Designing a Minibinder Against a Bacterial MGMT Family Protein

The target is a bacterial protein of the MGMT family, possibly a single domain of it.

Target sequence: MTTLTDDFACEVLSVVAEIPEGRVATYGQIARLVGKEKNARLVAKILSRAEYYGHFPCHRVVNHVGRLAPHWPEQAFLLFREGVDLKPDGCVDLKKFQWD

The binder is a minibinder of 93 residues.

Starting sequence: MKVKSVEVYEDEEGSILIDIEYEDGSDLIITAEPGDIDVYILINKGPVGEAKGLIEALLKAAKEAKSKKELAESLIKILRASLPDAELKVDLQ

Co-folded model of the target and the binder:
Amino acid sequence: MTTLTDDFACEVLSVVAEIPEGRVATYGQIARLVGKEKNARLVAKILSRAEYYGHFPCHRVVNHVGRLAPHWPEQAFLLFREGVDLKPDGCVDLKKFQWD
Amino acid sequence: MKVKSVEVYEDEEGSILIDIEYEDGSDLIITAEPGDIDVYILINKGPVGEAKGLIEALLKAAKEAKSKKELAESLIKILRASLPDAELKVDLQ
Repeated sequence: MTTLTDDFACEVLSVVAEIPEGRVATYGQIARLVGKEKNARLVAKILSRAEYYGHFPCHRVVNHVGRLAPHWPEQAFLLFREGVDLKPDGCVDLKKFQWD
Repeated sequence: MKVKSVEVYEDEEGSILIDIEYEDGSDLIITAEPGDIDVYILINKGPVGEAKGLIEALLKAAKEAKSKKELAESLIKILRASLPDAELKVDLQ
């Protein structure tokens, strides 16, 4: 039976809201925390729509190697203001900045 | 509500994702595997009411599918028939 789960986007965004300033999380990390560890792409889609649900620190979410969102030029600046600097390749150093 | 595009792809475990994007920016996202589907709506609930028949057909196909290959073929057939004017992009392995 199909279950309509319009609360799932809110659950994902609630986890994103808990990411501390100066830290980052990966899409896979968020997916794991909401019990959908193999659906990182679903998480990324939800984050692309986050503004319709409110204001969330989506700039703190990066991919599994620390790469920023490809069509969001402001993300690097937002992270920089929080003390999160990038490696020369443009990725966040996950060993230094990843939220536990 | 008018569908802008439909994208069909899979995750790393082989679950099939269907992303139906509407012209107003809302999405109806369906994850499917043999036996069941889950439905997610982003933005508003209007698209779900208009898509009830489609959702029921996709669920029936998932319940009848005995393999992921059979599921993918059935889902794509239903989507092509139900949304003939929408651009359908398929990226399945």

The site takes in the target's N-terminal loop (T2 to L4), the helical residues D6, F8 and A9, and a loop from K36 to N39. It continues over a helical surface bearing target A40, R41, L42, K45, I46, R49, Y52 and Y53.

All structures here, and whether each change helps or hurts binding, are computed predictions that no measurement has checked. Every change is made in the binder. Each trial is compared with the working design, the best so far, and its changes are carried forward only if they improve on it.

1. L42W enlarges a leucine in binder strand 4 that rests against target I46. The predicted effect is negative, and leucine stays. The variant cannot be placed on the target with confidence, so its contacts are unknown; the bulky indole may not fit the available space.

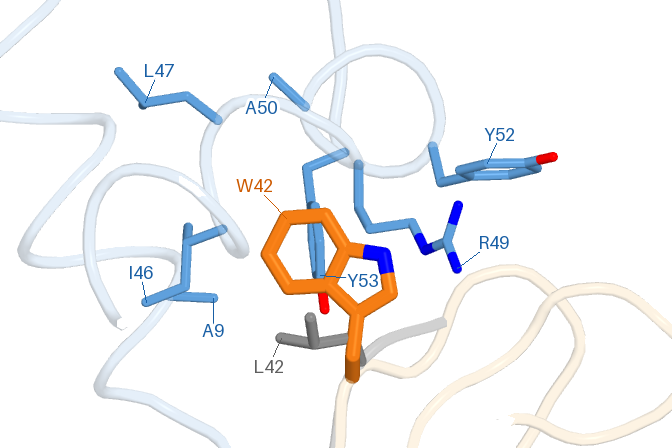
L42W is overlaid on the earlier pose, with the old side chain gray, the new one orange, and target residues including I46 and R49 blue. Dashes in these pictures mark polar contacts in a single prediction; some don't hold up in repeat predictions, and the text doesn't count them.

2. D27E lengthens a strand 3 acid paired with target K45 and R49, while L42D puts a charge in place of the leucine touching target I46. Together they have a negative predicted effect and are dropped. No reliable complex emerges. Burying a carboxylate against isoleucine is a plausible cost, though neither change is tested alone.

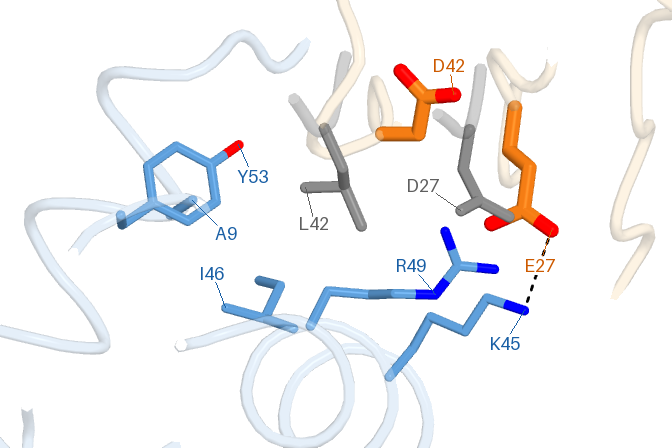
D27E and L42D are shown with target K45, I46 and R49.

3. D11E adds a methylene to a strand 1 aspartate that only grazes target K38 and N39. The predicted effect is positive, and E11 enters the working design. The glutamate lies against target N39 and R41 and hydrogen-bonds to N39 and the backbone of R41 and L42. Its reach probably helps, since exposed backbone NH groups at the start of a helix suit a carboxylate. Elsewhere, binder D38 gains a salt bridge to target K36.

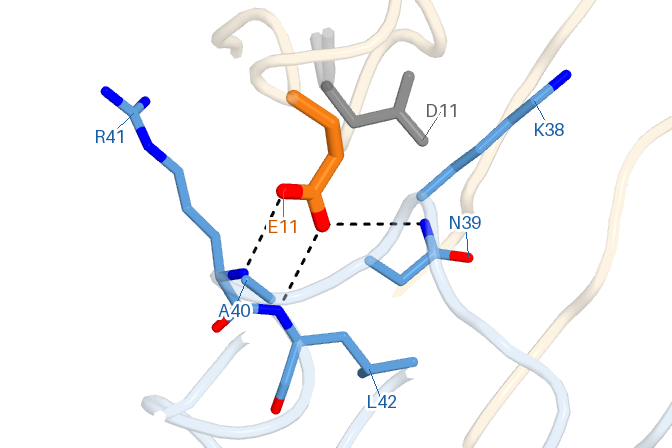
D11E appears beside target N39, R41 and L42.

4. D38E lengthens the strand 4 acid that now pairs with target K36. The predicted effect is about neutral, so D38 remains. Glutamate forms the same salt bridge, suggesting that the flexible lysine accommodates either length.

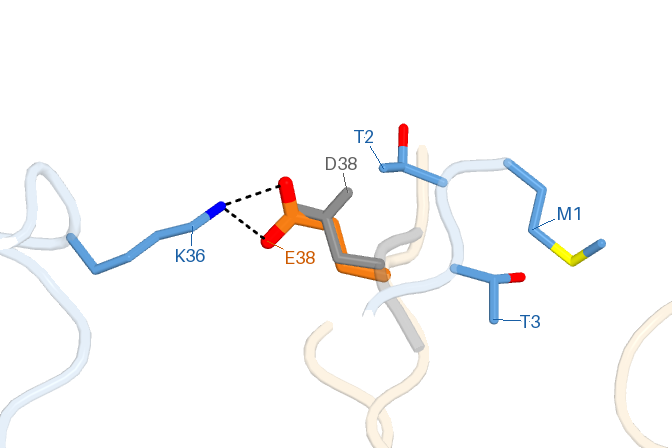
D38E is drawn with target T2 and K36.

5. E10R and E11R reverse two charges in strand 1, and I41A trims strand 4. Binder E10 bonds through its backbone to target R41, E11 holds the start of that helix, and I41 brushes target L4 to D6. The predicted effect is negative, and none is kept. The binding mode is uncertain, but repulsion between the arginines and target K38 and R41 is a reasonable suspicion.

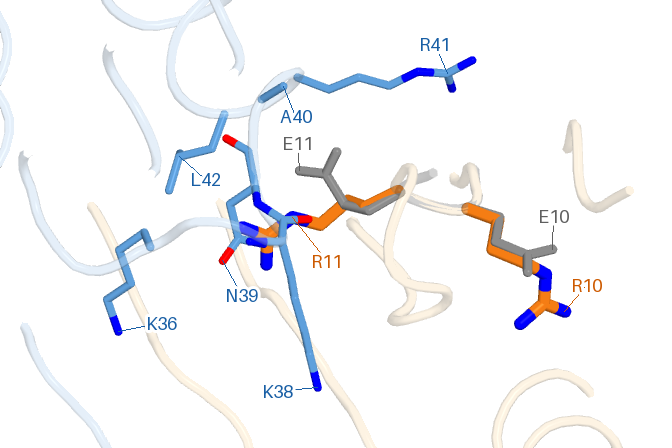
E10R and E11R are overlaid on the earlier pose near target K38, N39 and R41.

6. E13D shortens a loop acid lying against target K38. Here the predicted effect is positive, and D13 is adopted. It keeps that contact and adds a hydrogen bond to target N39, while binder E11 loses its own bond to that residue. Binder E12 gains a backbone bond with target K38, and binder E7 and Y9 engage target K45. The shorter side chain may let this whole edge settle more snugly.

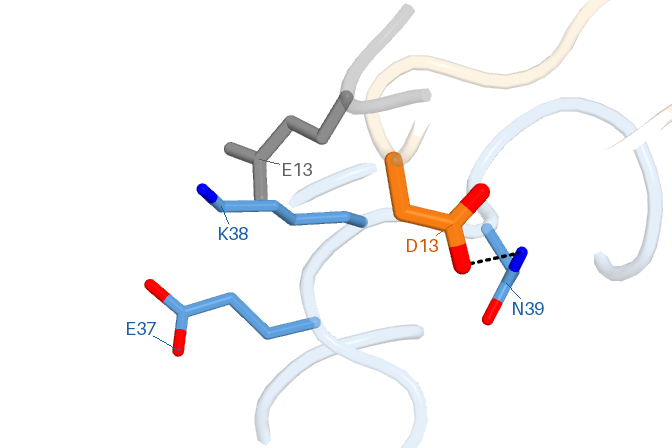
E13D is shown with target E37, K38 and N39.

7. E11D shortens the glutamate bonded to the backbone of target R41 and L42, and D38F replaces an aspartate now hydrogen-bonded to target T2. The pair is discarded, as its predicted effect is negative. F38 touches target T2 but cannot make those polar bonds. D11 still holds the helix backbone, yet binder E7 and Y9 lose target K45. Either change could be responsible.

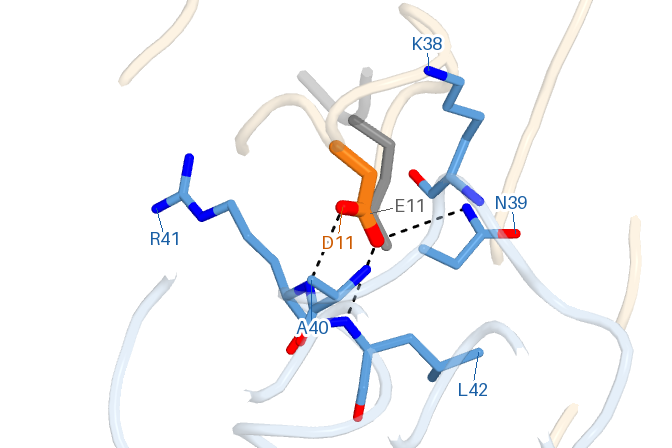
E11D appears with target N39, A40, R41 and L42.

8. E11D now comes alone, replacing the glutamate that lies against target N39 and R41. The predicted effect is again negative, and E11 stays. Aspartate actually adds a bond to the backbone of target A40, so local contacts do not explain the result. Perhaps the shorter reach shifts the binder: its E7 and Y9 lose target K45 and its L17 loses target R41, although other contacts form.

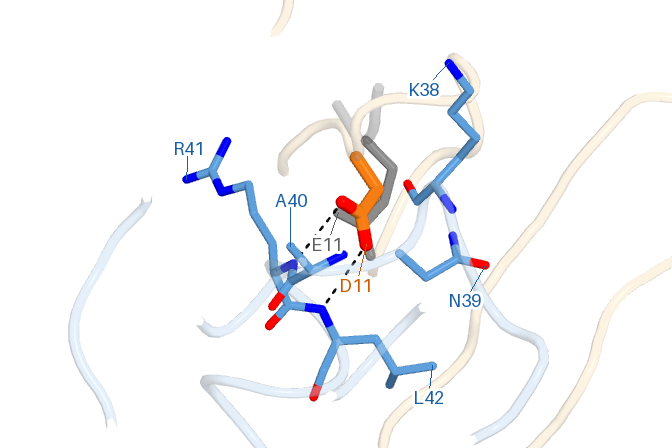
The single change E11D is drawn beside target K38 to L42.

9. E11S removes the carboxylate at the start of the target helix. I43M replaces a loop isoleucine nestled against target R49, Y52 and Y53. A strongly negative predicted effect rules the pair out. S11 hardly reaches the target, and M43 keeps both tyrosines but loses target R49. Losing the bonds made by E11 probably matters, though the two costs cannot be separated.

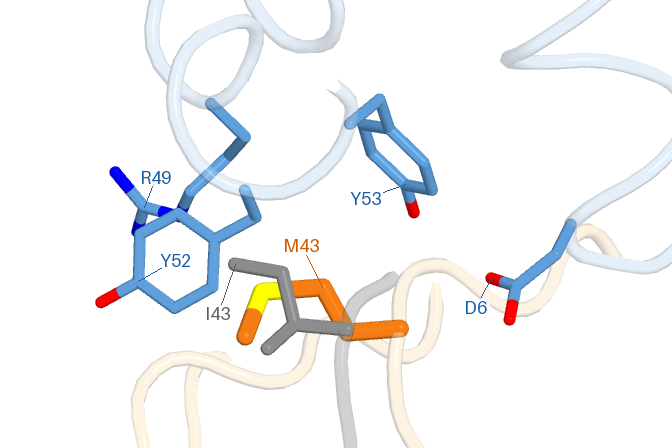
I43M is shown with target R49, Y52 and Y53.

10. E21Q neutralizes a strand 2 acid paired with target R49. In strand 4, D38E lengthens the acid bonded to target T2, and I41P replaces a residue sharing a backbone bond with target L4. The predicted effect is positive, and all three join the working design. E38 forms a salt bridge with target K36, as binder K45 does with target D6, while Q21 and P41 make only glancing contact. With bonds both lost and gained, the contacts give no clear explanation.

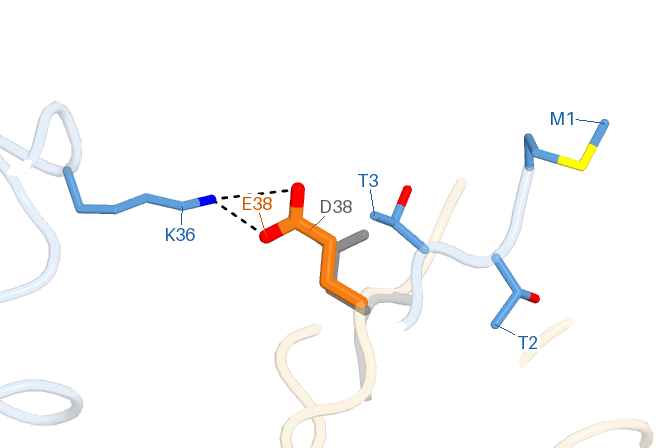
D38E appears with target M1 to T3 and K36.

11. Y40Q replaces a strand 4 tyrosine that touches target T5, F8 and L42 and hydrogen-bonds to target K36. The predicted effect is roughly neutral, and tyrosine is retained. Glutamine meets target L4 and L42 and bonds to the backbone of T5, while binder E38 gains contact with target T2 and L4. These gains may offset the missing ring.

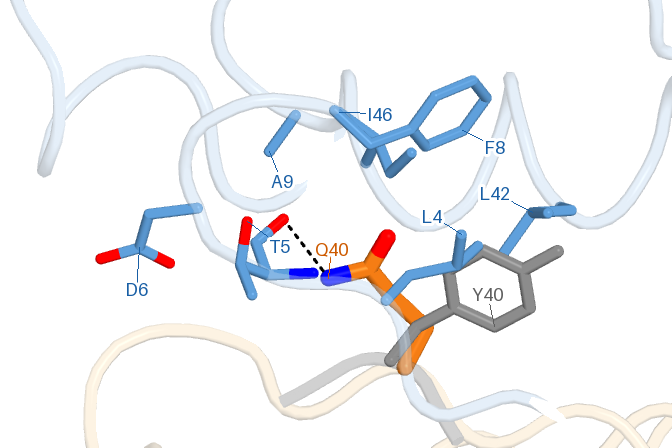
Y40Q is drawn among target L4, T5, F8 and L42.

12. Y40E puts an acid in place of the same tyrosine, beside target F8 and L42. This time the predicted effect is strongly negative, so Y40 stays. Glutamate touches only target L4. Because the similarly sized glutamine is tolerated, the likely problem is charge against a largely hydrophobic patch.

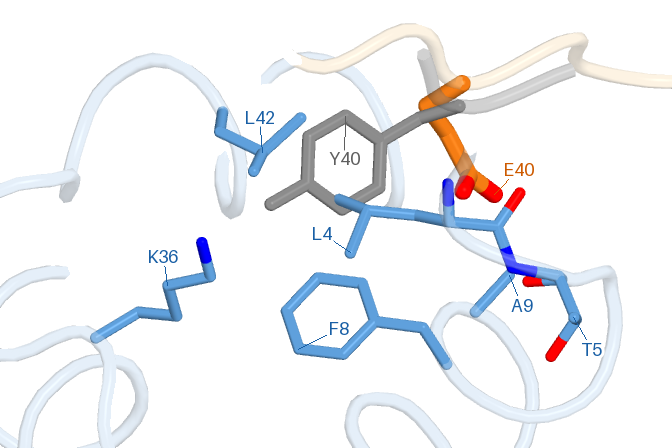
Y40E is shown with target L4, F8, K36 and L42.

13. E11D is applied to the current working design, where glutamate still bonds to the backbone of target R41 and L42. Its predicted effect is negative, and it is not kept. Aspartate adds bonds to target N39 and A40, but binder E7, Y9 and L17 lose the same contacts as in trial 8. Extra local hydrogen bonds apparently fail to repay a poorer fit nearby.

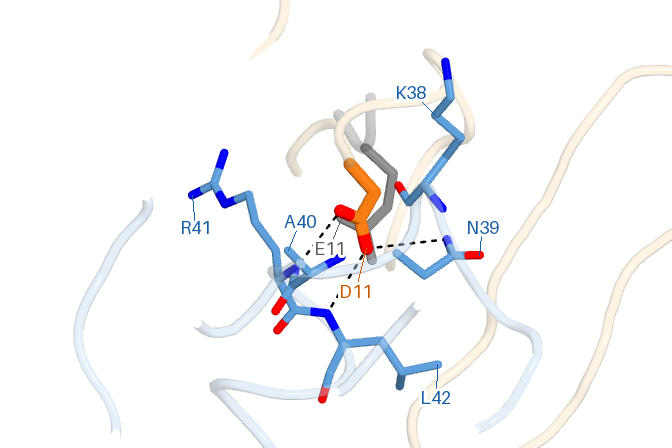
E11D is seen next to target N39, A40 and R41.

14. L17Y enlarges a strand 2 leucine lying on target R41 and L42. D27G removes a salt bridge to target R49, and L59V shortens a helix 1 residue that skims target T2. The predicted effect is strongly negative, and all are dropped. No dependable pose is found. Crowding by tyrosine, the lost charge and a strand loosened by glycine are all possible causes.

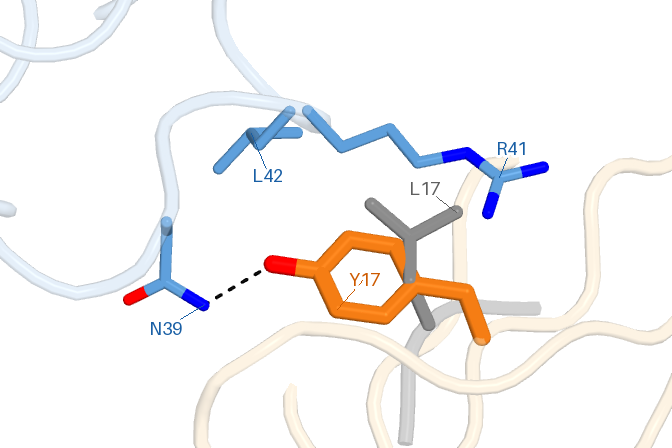
L17Y appears with target N39, R41 and L42.

15. E11Y swaps the backbone-binding glutamate for an aromatic ring, and K45E reverses a helix 1 lysine paired with target D6. The predicted effect is negative, leaving the working design as it is. Y11 touches target R41 without the backbone bonds, and E45 sits against target T5 with its charge near D6. Both lost bonding and repulsion may contribute.

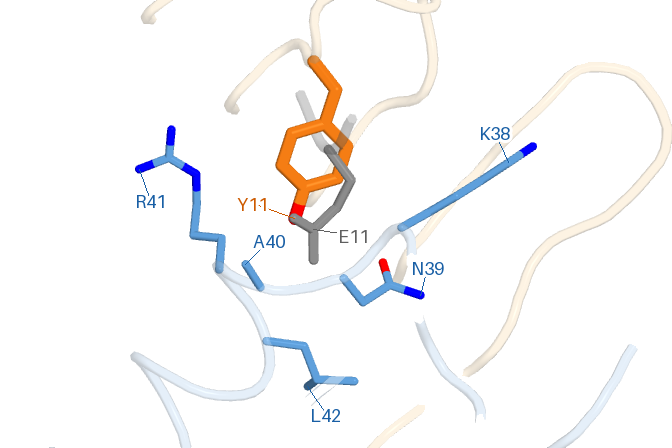
E11Y is drawn with target N39, R41 and L42.

16. E11R reverses the charge facing the start of the target helix. In strand 4, D36N neutralizes an acid bonded to the backbone of target M1 and T2, and L42F enlarges the leucine on target I46. The set has a strongly negative predicted effect and is discarded. Its contacts cannot be assigned reliably. Earlier trials cast suspicion on positions 11 and 42, without excluding D36N.

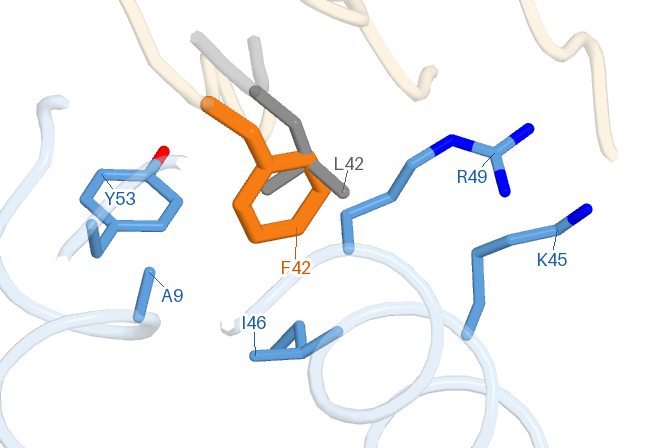
L42F is shown near target A9, I46 and Y53.

17. G25D adds an acid in strand 3, where glycine offers only a backbone bond to target R49. I43V trims the loop residue against target R49 and Y52. The predicted effect is positive, and both are carried forward. D25 keeps the backbone bond, adds a salt bridge to target R49, and both touches and hydrogen-bonds to target Y52. V43 preserves the isoleucine's contacts. The new polar bonds are a plausible reason, though neither change is isolated.

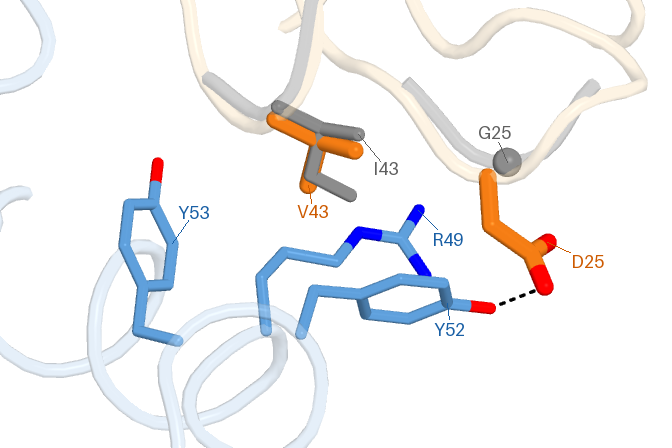
G25D and I43V appear with target R49, Y52 and Y53.

18. P41Q replaces the strand 4 proline, which now rests on target T3 and L4. With a negative predicted effect, the change is set aside. Q41 makes a backbone bond with target L4, and binder V39 gains one with target T2. Proline's packing or rigidity may be worth more than these bonds.

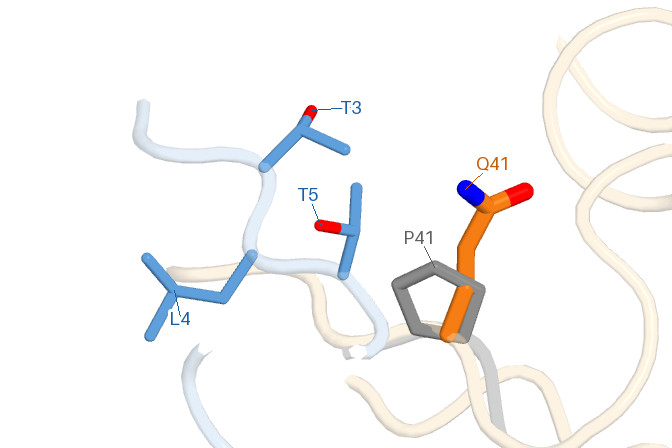
P41Q is drawn beside target T3, L4 and T5.

19. D25G removes the side chain engaging target R49 and Y52. I29V shortens a strand 3 residue against target L42 and K45, and V39I enlarges a strand 4 residue in faint contact with target T2 to L4. The predicted effect is negative, and none is adopted. G25 retains only its backbone bond, and V29 scarcely reaches target L42. These losses seem to outweigh I39's new packing and backbone bonds along target M1 to L4.

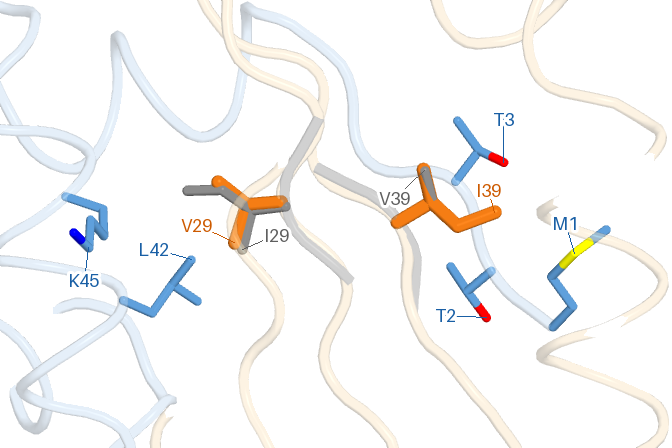
V39I and I29V are shown with target M1 to T3, L42 and K45.

The best design overall comes from trial 17 and carries D11E, E13D, E21Q, G25D, D38E, I41P and I43V. It is predicted to be far better than the start, and its interface is modelled with confidence.

Final sequence: MKVKSVEVYEEEDGSILIDIQYEDDSDLIITAEPGDIEVYPLVNKGPVGEAKGLIEALLKAAKEAKSKKELAESLIKILRASLPDAELKVDLQ

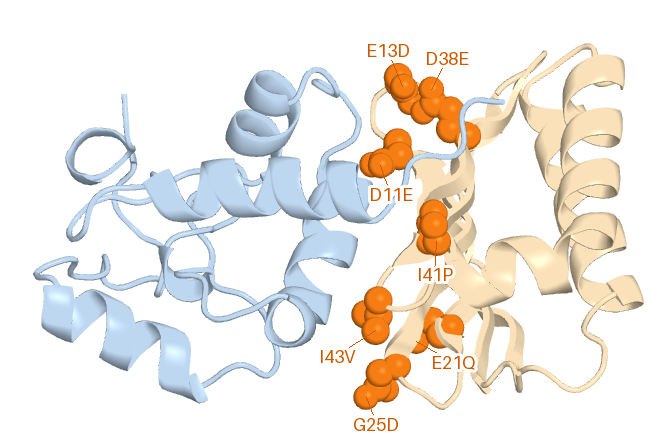
The final complex shows the target in pale blue and the binder in pale orange, with side chains that differ from the start as orange spheres.

The predictions favor a binder that surrounds a hydrophobic center with acids facing the target's basic residues. Binder position 11 is the best-supported case: glutamate, bonded to the backbone of target R41 and L42, consistently outperforms aspartate. At position 13, beside target K38 and N39, the shorter aspartate is preferred. Binder E7 and D19 pair with target K45, binder D25 and D27 with target R49, and an acid of either length at 38 with target K36.

In the center, the models place medium aliphatic side chains at binder positions 17, 29, 42 and 43, along the target helix from R41 to Y52. They favor uncharged tyrosine or glutamine at 40 and proline over glutamine at 41, and they retain binder K45 near target D6. Many of these positions are varied only in combination, and 7 and 19 not at all, so their requirements are less certain.

The predictions argue most directly against an acid at binder position 40, tryptophan at 42 and shortening E11. Combined changes also caution against charge at 42, arginine near target R41 and an acid facing target D6.